The target is a HicA-family addiction module toxin from the Terrabacteria group.

Target sequence: MAQRPKRATGRQLVRALERLGWRVDRTKGSHHIMRHPEFRRTTLSIPVHGNQALPIGTLMNILKDAQVDVERFNELV

Starting nanobody, numbered sequentially along the chain: QVQLVETGGGLVQPGGSLRLSCAASGFDISDHWMGWARQVPGKGLEWVSYITIRGTTYYQDSVKGRFTISRDNAKSTVYLQMNSLKPEDTAVYYCATVPGFTSSVAGFSSWGQGTQVTVSS

Modelled complex:
């Protein structure tokens, strides 16, 4: 039933979220702050550290906040 | 409280068209993403299409270009226009609320009872 998410860097996650209409609003240090018009009360904070993969817990929390299921995410990376 | 009722199914020949309706009561559909899923005989339940609050539409690849989802918030109704129907579209079609960006039915909720679509010569 549920898939495990593919490993992804912060840059890969930002690109995947942009394909779903999330937009980088600003950067704050190494974090990209993203917003989406469908989810006006939600901002995402995506750590971007070169080619370093996100810890799986961080990835899962961001996907939950972004309202993106693992199956959709895996199609985008 | 929450109820979705699908209508408009039936028997149609290949190449035909059907328009499904999903009447909602007990909540305001204007605050929800709405979608369709189908139970194909011999296969599992699969998502078909969904429409966001702002009106953006998503379709599974097998129906893209043939099916059109729409919503009429004033009538509390969601539609699925199905054109160029094929035998593989034969299924029970369900309306549901959709939690977000998905390529599965995980998290779909408030399911209706379904309407049968049969595409056969």

All structures and binding effects described here are inferred by computation, not observed in experiments.

## Variant 1: Phe101Val

What is the predicted consequence of Phe101Val, in CDR3, for target engagement? Probably much weaker engagement. In the template (the best design so far), Phe101 packs against the target's Leu20, His36, Phe39 and Val68, while its backbone hydrogen-bonds to those of Gln67 and Asp69. With valine, no reliable binding pose emerges. Its short side chain probably cannot fill this largely hydrophobic pocket.

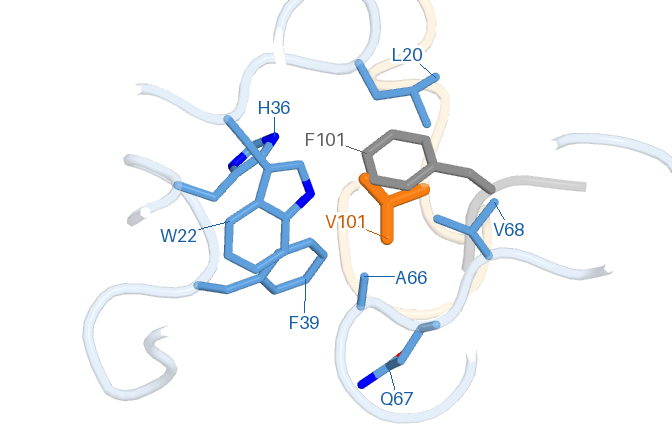
Phe101Val near target Leu20, His36, Phe39 and Val68, with the old side chain gray, the new one orange and target residues blue. Throughout, dashed lines are the polar contacts of just the one model drawn; the text goes by what most predictions agree on, which may be fewer bonds.

## Variant 2: Phe101Leu

What does Phe101Leu do to predicted affinity? It lowers it sharply, again leaving the binder's position uncertain. Leucine is hydrophobic and longer than valine, but its branched tip is a poor copy of a flat ring. The pocket seems to select for shape as well as hydrophobicity.

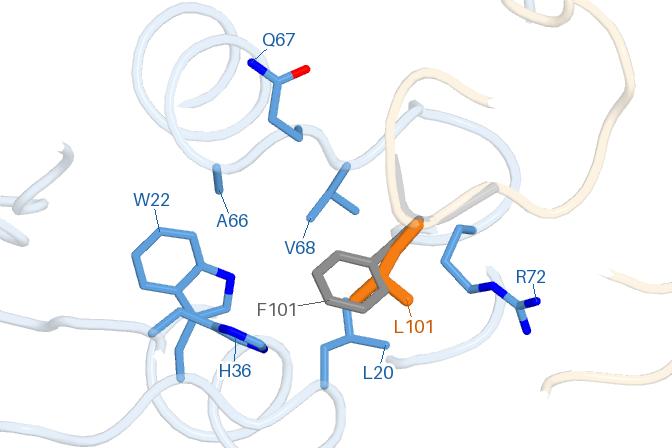
Phe101Leu, laid onto the template's pose, near target Leu20, His36 and Val68.

## Variant 3: Arg54Ser

Relative to the template, would Arg54Ser in CDR2 be expected to raise or lower binding? Lower it, most likely. Arg54 packs against the target's Pro37 and Glu38 and makes a backbone hydrogen bond to Glu38. Serine removes a positive charge close to the target's Arg40, yet gives no dependable pose. Losing the packing surface of a larger side chain may outweigh any relief from repulsion.

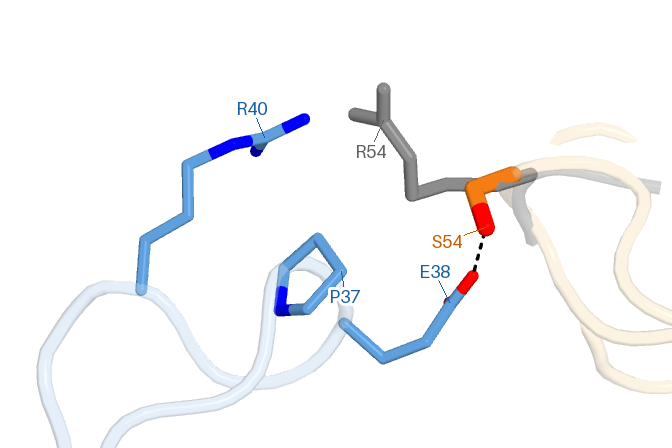
Arg54Ser beside target Pro37, Glu38 and Arg40.

## Variant 4: Ile53Arg

Should Ile53Arg, in CDR2, be considered a downgrade from the template? No, it is a predicted upgrade. Ile53 holds the target's Glu38 only through a backbone hydrogen bond. Arginine keeps that bond, adds one to the backbone of Glu38 and forms a salt bridge with its carboxylate. A long, positive side chain appears well matched to this acidic loop residue. The variant becomes the template.

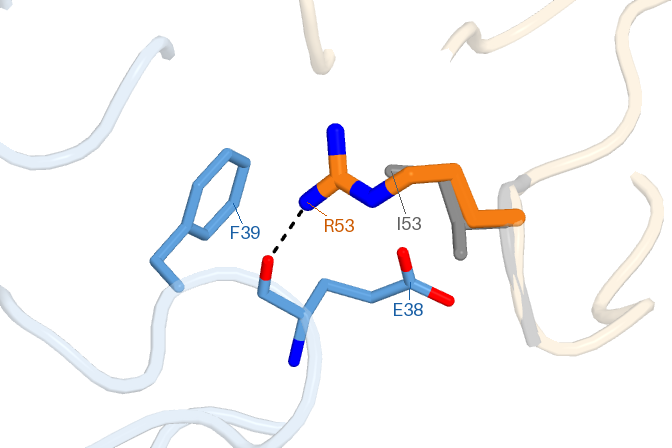
Ile53Arg beside target Glu38 and Phe39.

## Variant 5: Thr52Lys

How is Thr52Lys, also in CDR2, predicted to affect engagement? It probably weakens it. Thr52 hydrogen-bonds to the target's Glu38 and packs against it. The variant adopts a different pose, in which lysine forms salt bridges with the target's Asp69 and Glu71 and rests against Glu71. These new charge pairs apparently do not make up for the original fit.

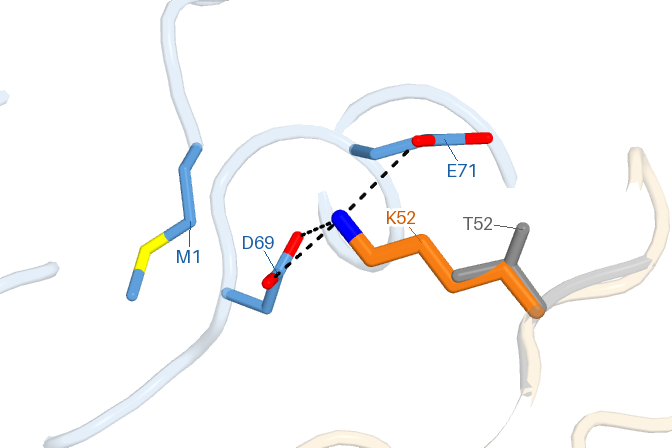
Thr52Lys, with the old binder laid onto the new pose, near target Asp69 and Glu71.

## Variant 6: Trp33Leu

What happens to modelled affinity with Trp33Leu in CDR1? It falls steeply. Trp33 hydrogen-bonds to the target's Glu38 and packs against both Glu38 and Phe39, whereas the leucine variant has no convincing pose. Leucine lacks both the indole NH and the broad aromatic face, and either loss could matter.

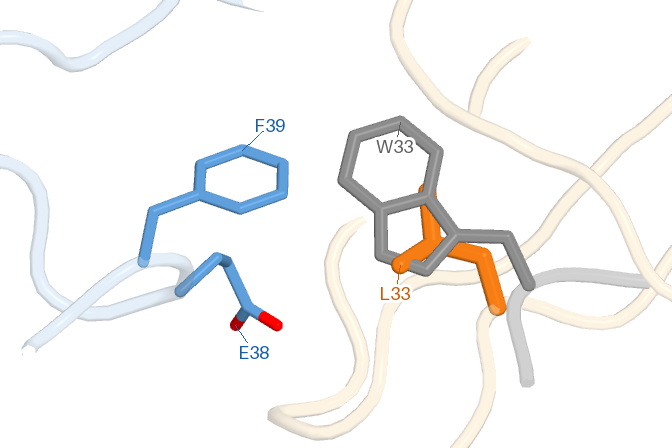
Trp33Leu beside target Glu38 and Phe39.

## Variant 7: Arg54Pro

Would Arg54Pro be expected to raise or lower binding? Lower it, and by a lot, with no clear placement on the target. Proline has no backbone NH to donate and restricts the loop's shape. It probably disrupts the backbone hydrogen bond to the target's Glu38, besides giving up arginine's packing.

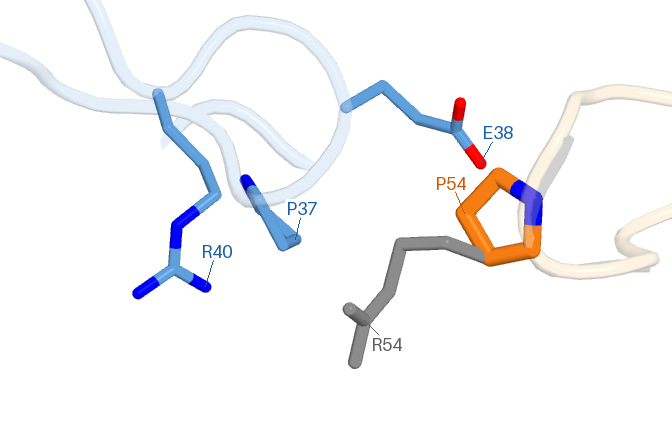
Arg54Pro, laid onto the template's pose, near target Pro37, Glu38 and Arg40.

## Variant 8: Phe101Tyr

Is Phe101Tyr a step down from the template? Yes, a large predicted downgrade. Phe101 sits in its pocket as before, now also touching the target's Gln67. Tyrosine adds only a hydroxyl, yet the complex can no longer be modelled with confidence. The pocket may lack room for that group, or a partner to replace the water it would shed on burial.

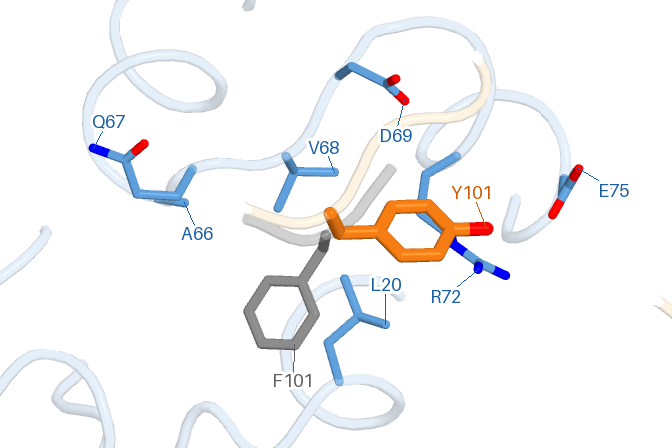
Phe101Tyr, laid onto the template's pose, near target Leu20, Gln67, Val68 and Asp69.

## Variant 9: Phe101Glu

What should we predict for engagement after Phe101Glu? Probably far weaker engagement, and no well-defined pose appears. Glutamate gives up the ring's packing and offers a charge to a site lined by the target's Leu20, Phe39 and Val68. Burying a carboxylate there is likely to be costly.

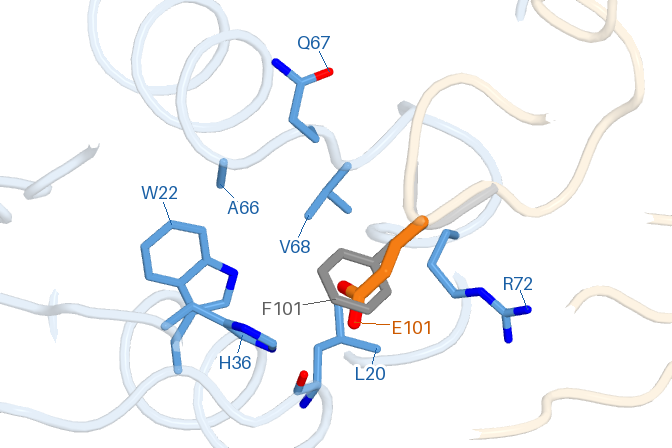
Phe101Glu, laid onto the template's pose, near target Leu20, His36 and Val68.

## Variant 10: Ser104Phe

What does Ser104Phe, in CDR3, do to computed affinity? It lowers it greatly. Ser104 hydrogen-bonds to the target's Asp69, while the phenylalanine variant finds no settled position. The ring cannot replace the hydroxyl's bond, and it probably crowds a spot suited to a small polar residue.

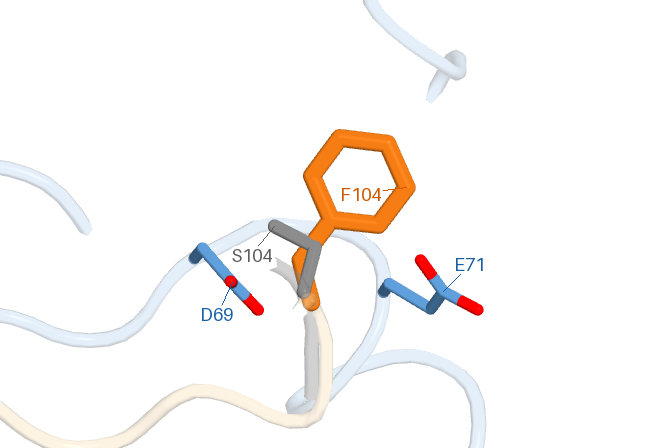
Ser104Phe near target Asp69 and Glu71.

## Variant 11: Gly55Lys

Compared with the template, is Gly55Lys in CDR2 predicted to raise or lower binding? Raise it, most likely. Gly55 only grazes the target's Glu38, and lysine makes no consistent contact with the target, so the contacts do not explain the gain. Longer-range attraction or a change in loop flexibility is possible. This mutation is carried forward.

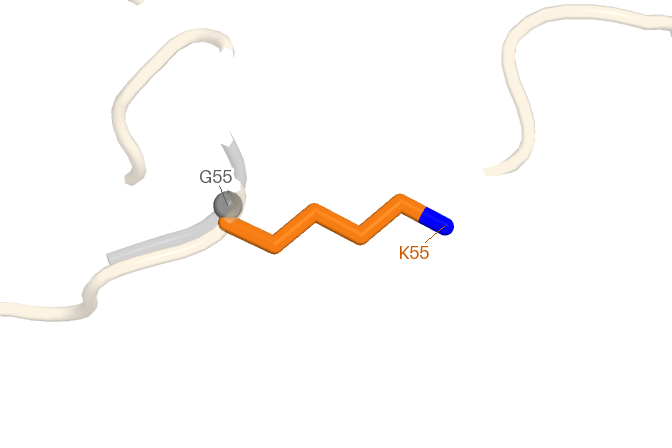
Gly55Lys, with no target residue close enough to be drawn.

## Variant 12: Arg53Thr

Does Arg53Thr count as a downgrade? Yes, a severe one by prediction, with no trustworthy pose. In the template, Arg53 packs against the target's Glu38 and holds it through hydrogen bonds and a salt bridge. Threonine is short and uncharged, which supports the idea that reach and positive charge matter here.

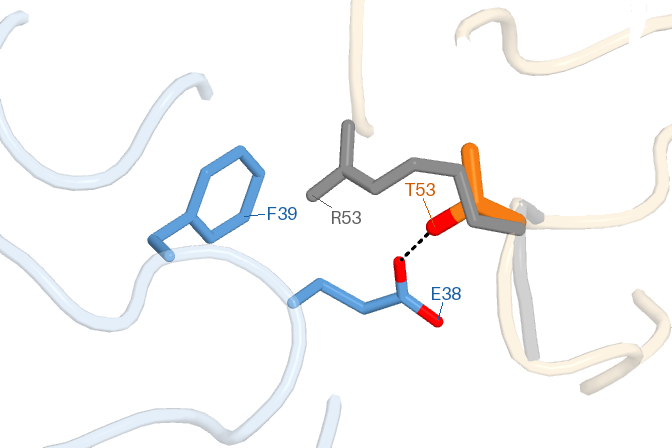
Arg53Thr beside target Glu38 and Phe39.

## Variant 13: Arg54Leu

What effect on engagement is predicted for Arg54Leu? Probably stronger engagement. Leucine preserves the packing against the target's Pro37 and Glu38 and the backbone hydrogen bond to Glu38, while removing the positive charge near the target's Arg40. Read alongside serine and proline, this suggests that the position needs packing bulk and an ordinary backbone, and is better off without that charge. Leu54 joins the template.

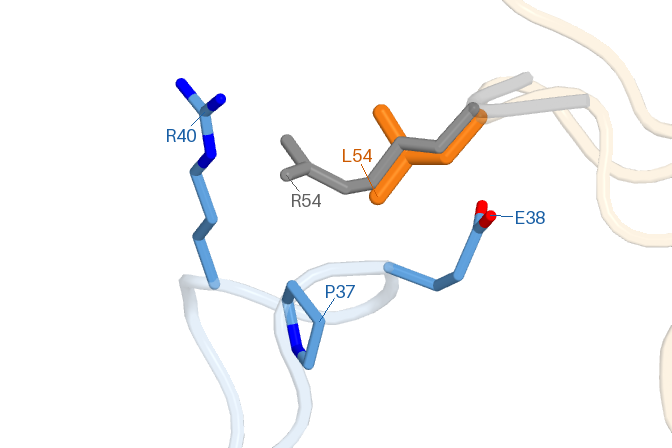
Arg54Leu beside target Pro37, Glu38 and Arg40.

## Variant 14: Ser104Ile

How does predicted affinity respond to Ser104Ile? It drops heavily, and the binding arrangement becomes uncertain. Isoleucine is smaller than phenylalanine, but is likewise bulkier than serine and has no hydroxyl for the target's Asp69. Neither variant separates the cost of crowding from that of the lost hydrogen bond.

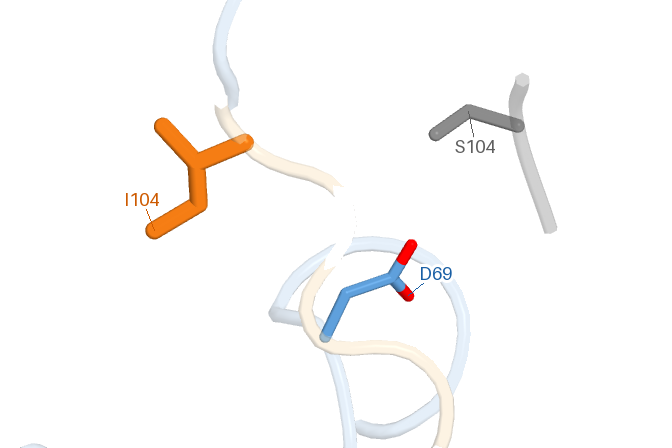
Ser104Ile, laid onto the template's pose, near target Asp69.

## Variant 15: Thr102Tyr

Should Thr102Tyr, in CDR3, be expected to raise or lower binding? Raise it, most likely. Thr102 hydrogen-bonds to the target's Asp69 and, through its backbone, to Arg72. Tyrosine keeps the bond to Arg72 and packs against Asp69 instead of bonding to it. Meanwhile, the binder's Ser104 gains a backbone hydrogen bond to Asp69. The gain may come from added packing while the aspartate keeps its polar partners. This variant becomes the template.

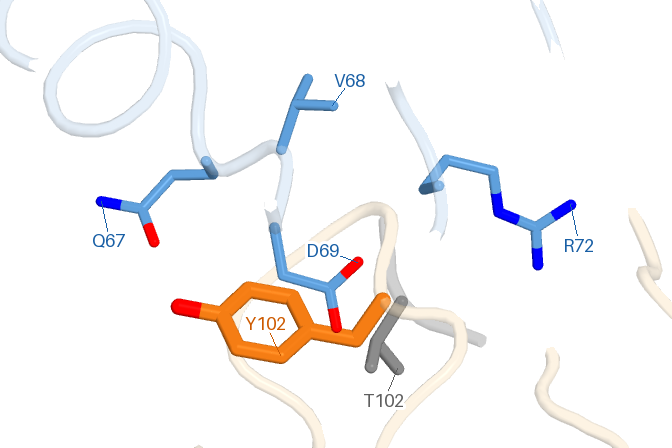
Thr102Tyr near target Gln67, Val68, Asp69 and Arg72.

## Variant 16: Thr52His

Would Thr52His be a downgrade from the template? Yes, it is predicted to be a large one. Histidine still packs against the target's Glu38 but loses threonine's hydrogen bond to it. The binder's framework residue Trp47 also loses its packing against the target's Arg72. As with lysine, a larger side chain here seems to disturb how the whole binder sits.

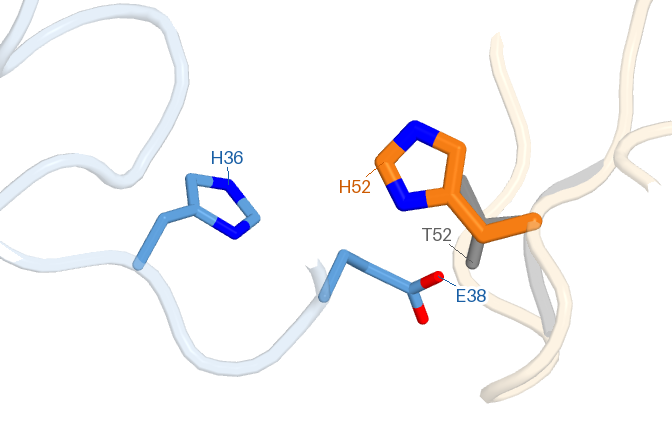
Thr52His beside target His36 and Glu38.

## What the predictions favor

The best design carries Ile53Arg, Arg54Leu, Gly55Lys and Thr102Tyr. It has a confidently modelled interface and is predicted to bind far better than the starting nanobody.

Final sequence: QVQLVETGGGLVQPGGSLRLSCAASGFDISDHWMGWARQVPGKGLEWVSYITRLKTTYYQDSVKGRFTISRDNAKSTVYLQMNSLKPEDTAVYYCATVPGFYSSVAGFSSWGQGTQVTVSS

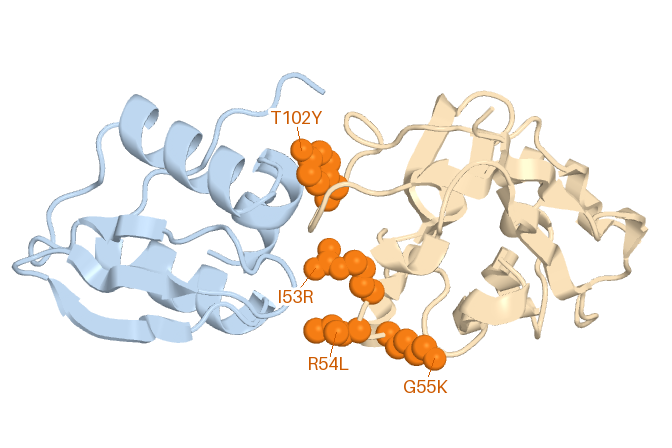
The final complex, with the target pale blue, the binder pale orange and the side chains that differ from the start as orange spheres.

The predictions favor phenylalanine at binder position 101, filling the pocket formed by the target's Leu20, His36, Phe39 and Val68. Smaller aliphatic residues, a charge and even an added hydroxyl all fare badly there.

Around the target's Glu38, they favor the large aromatic donor Trp33, the small hydroxyl-bearing Thr52 and the long, positive Arg53. Position 54 does best with leucine, which packs against the target's Pro37 without placing a like charge near Arg40. Lys55 helps for reasons that remain unclear.

At the target's Asp69, they favor tyrosine at 102 for packing and serine at 104 for hydrogen bonding. The binder's Trp47, Tyr50 and Ser103 contact the neighboring helix, chiefly at Arg72, but no variant tests them.

The changes to avoid are replacing Phe101, shrinking Trp33 or Arg53, enlarging Thr52, putting serine or proline at 54, and putting a bulky hydrophobic residue at 104.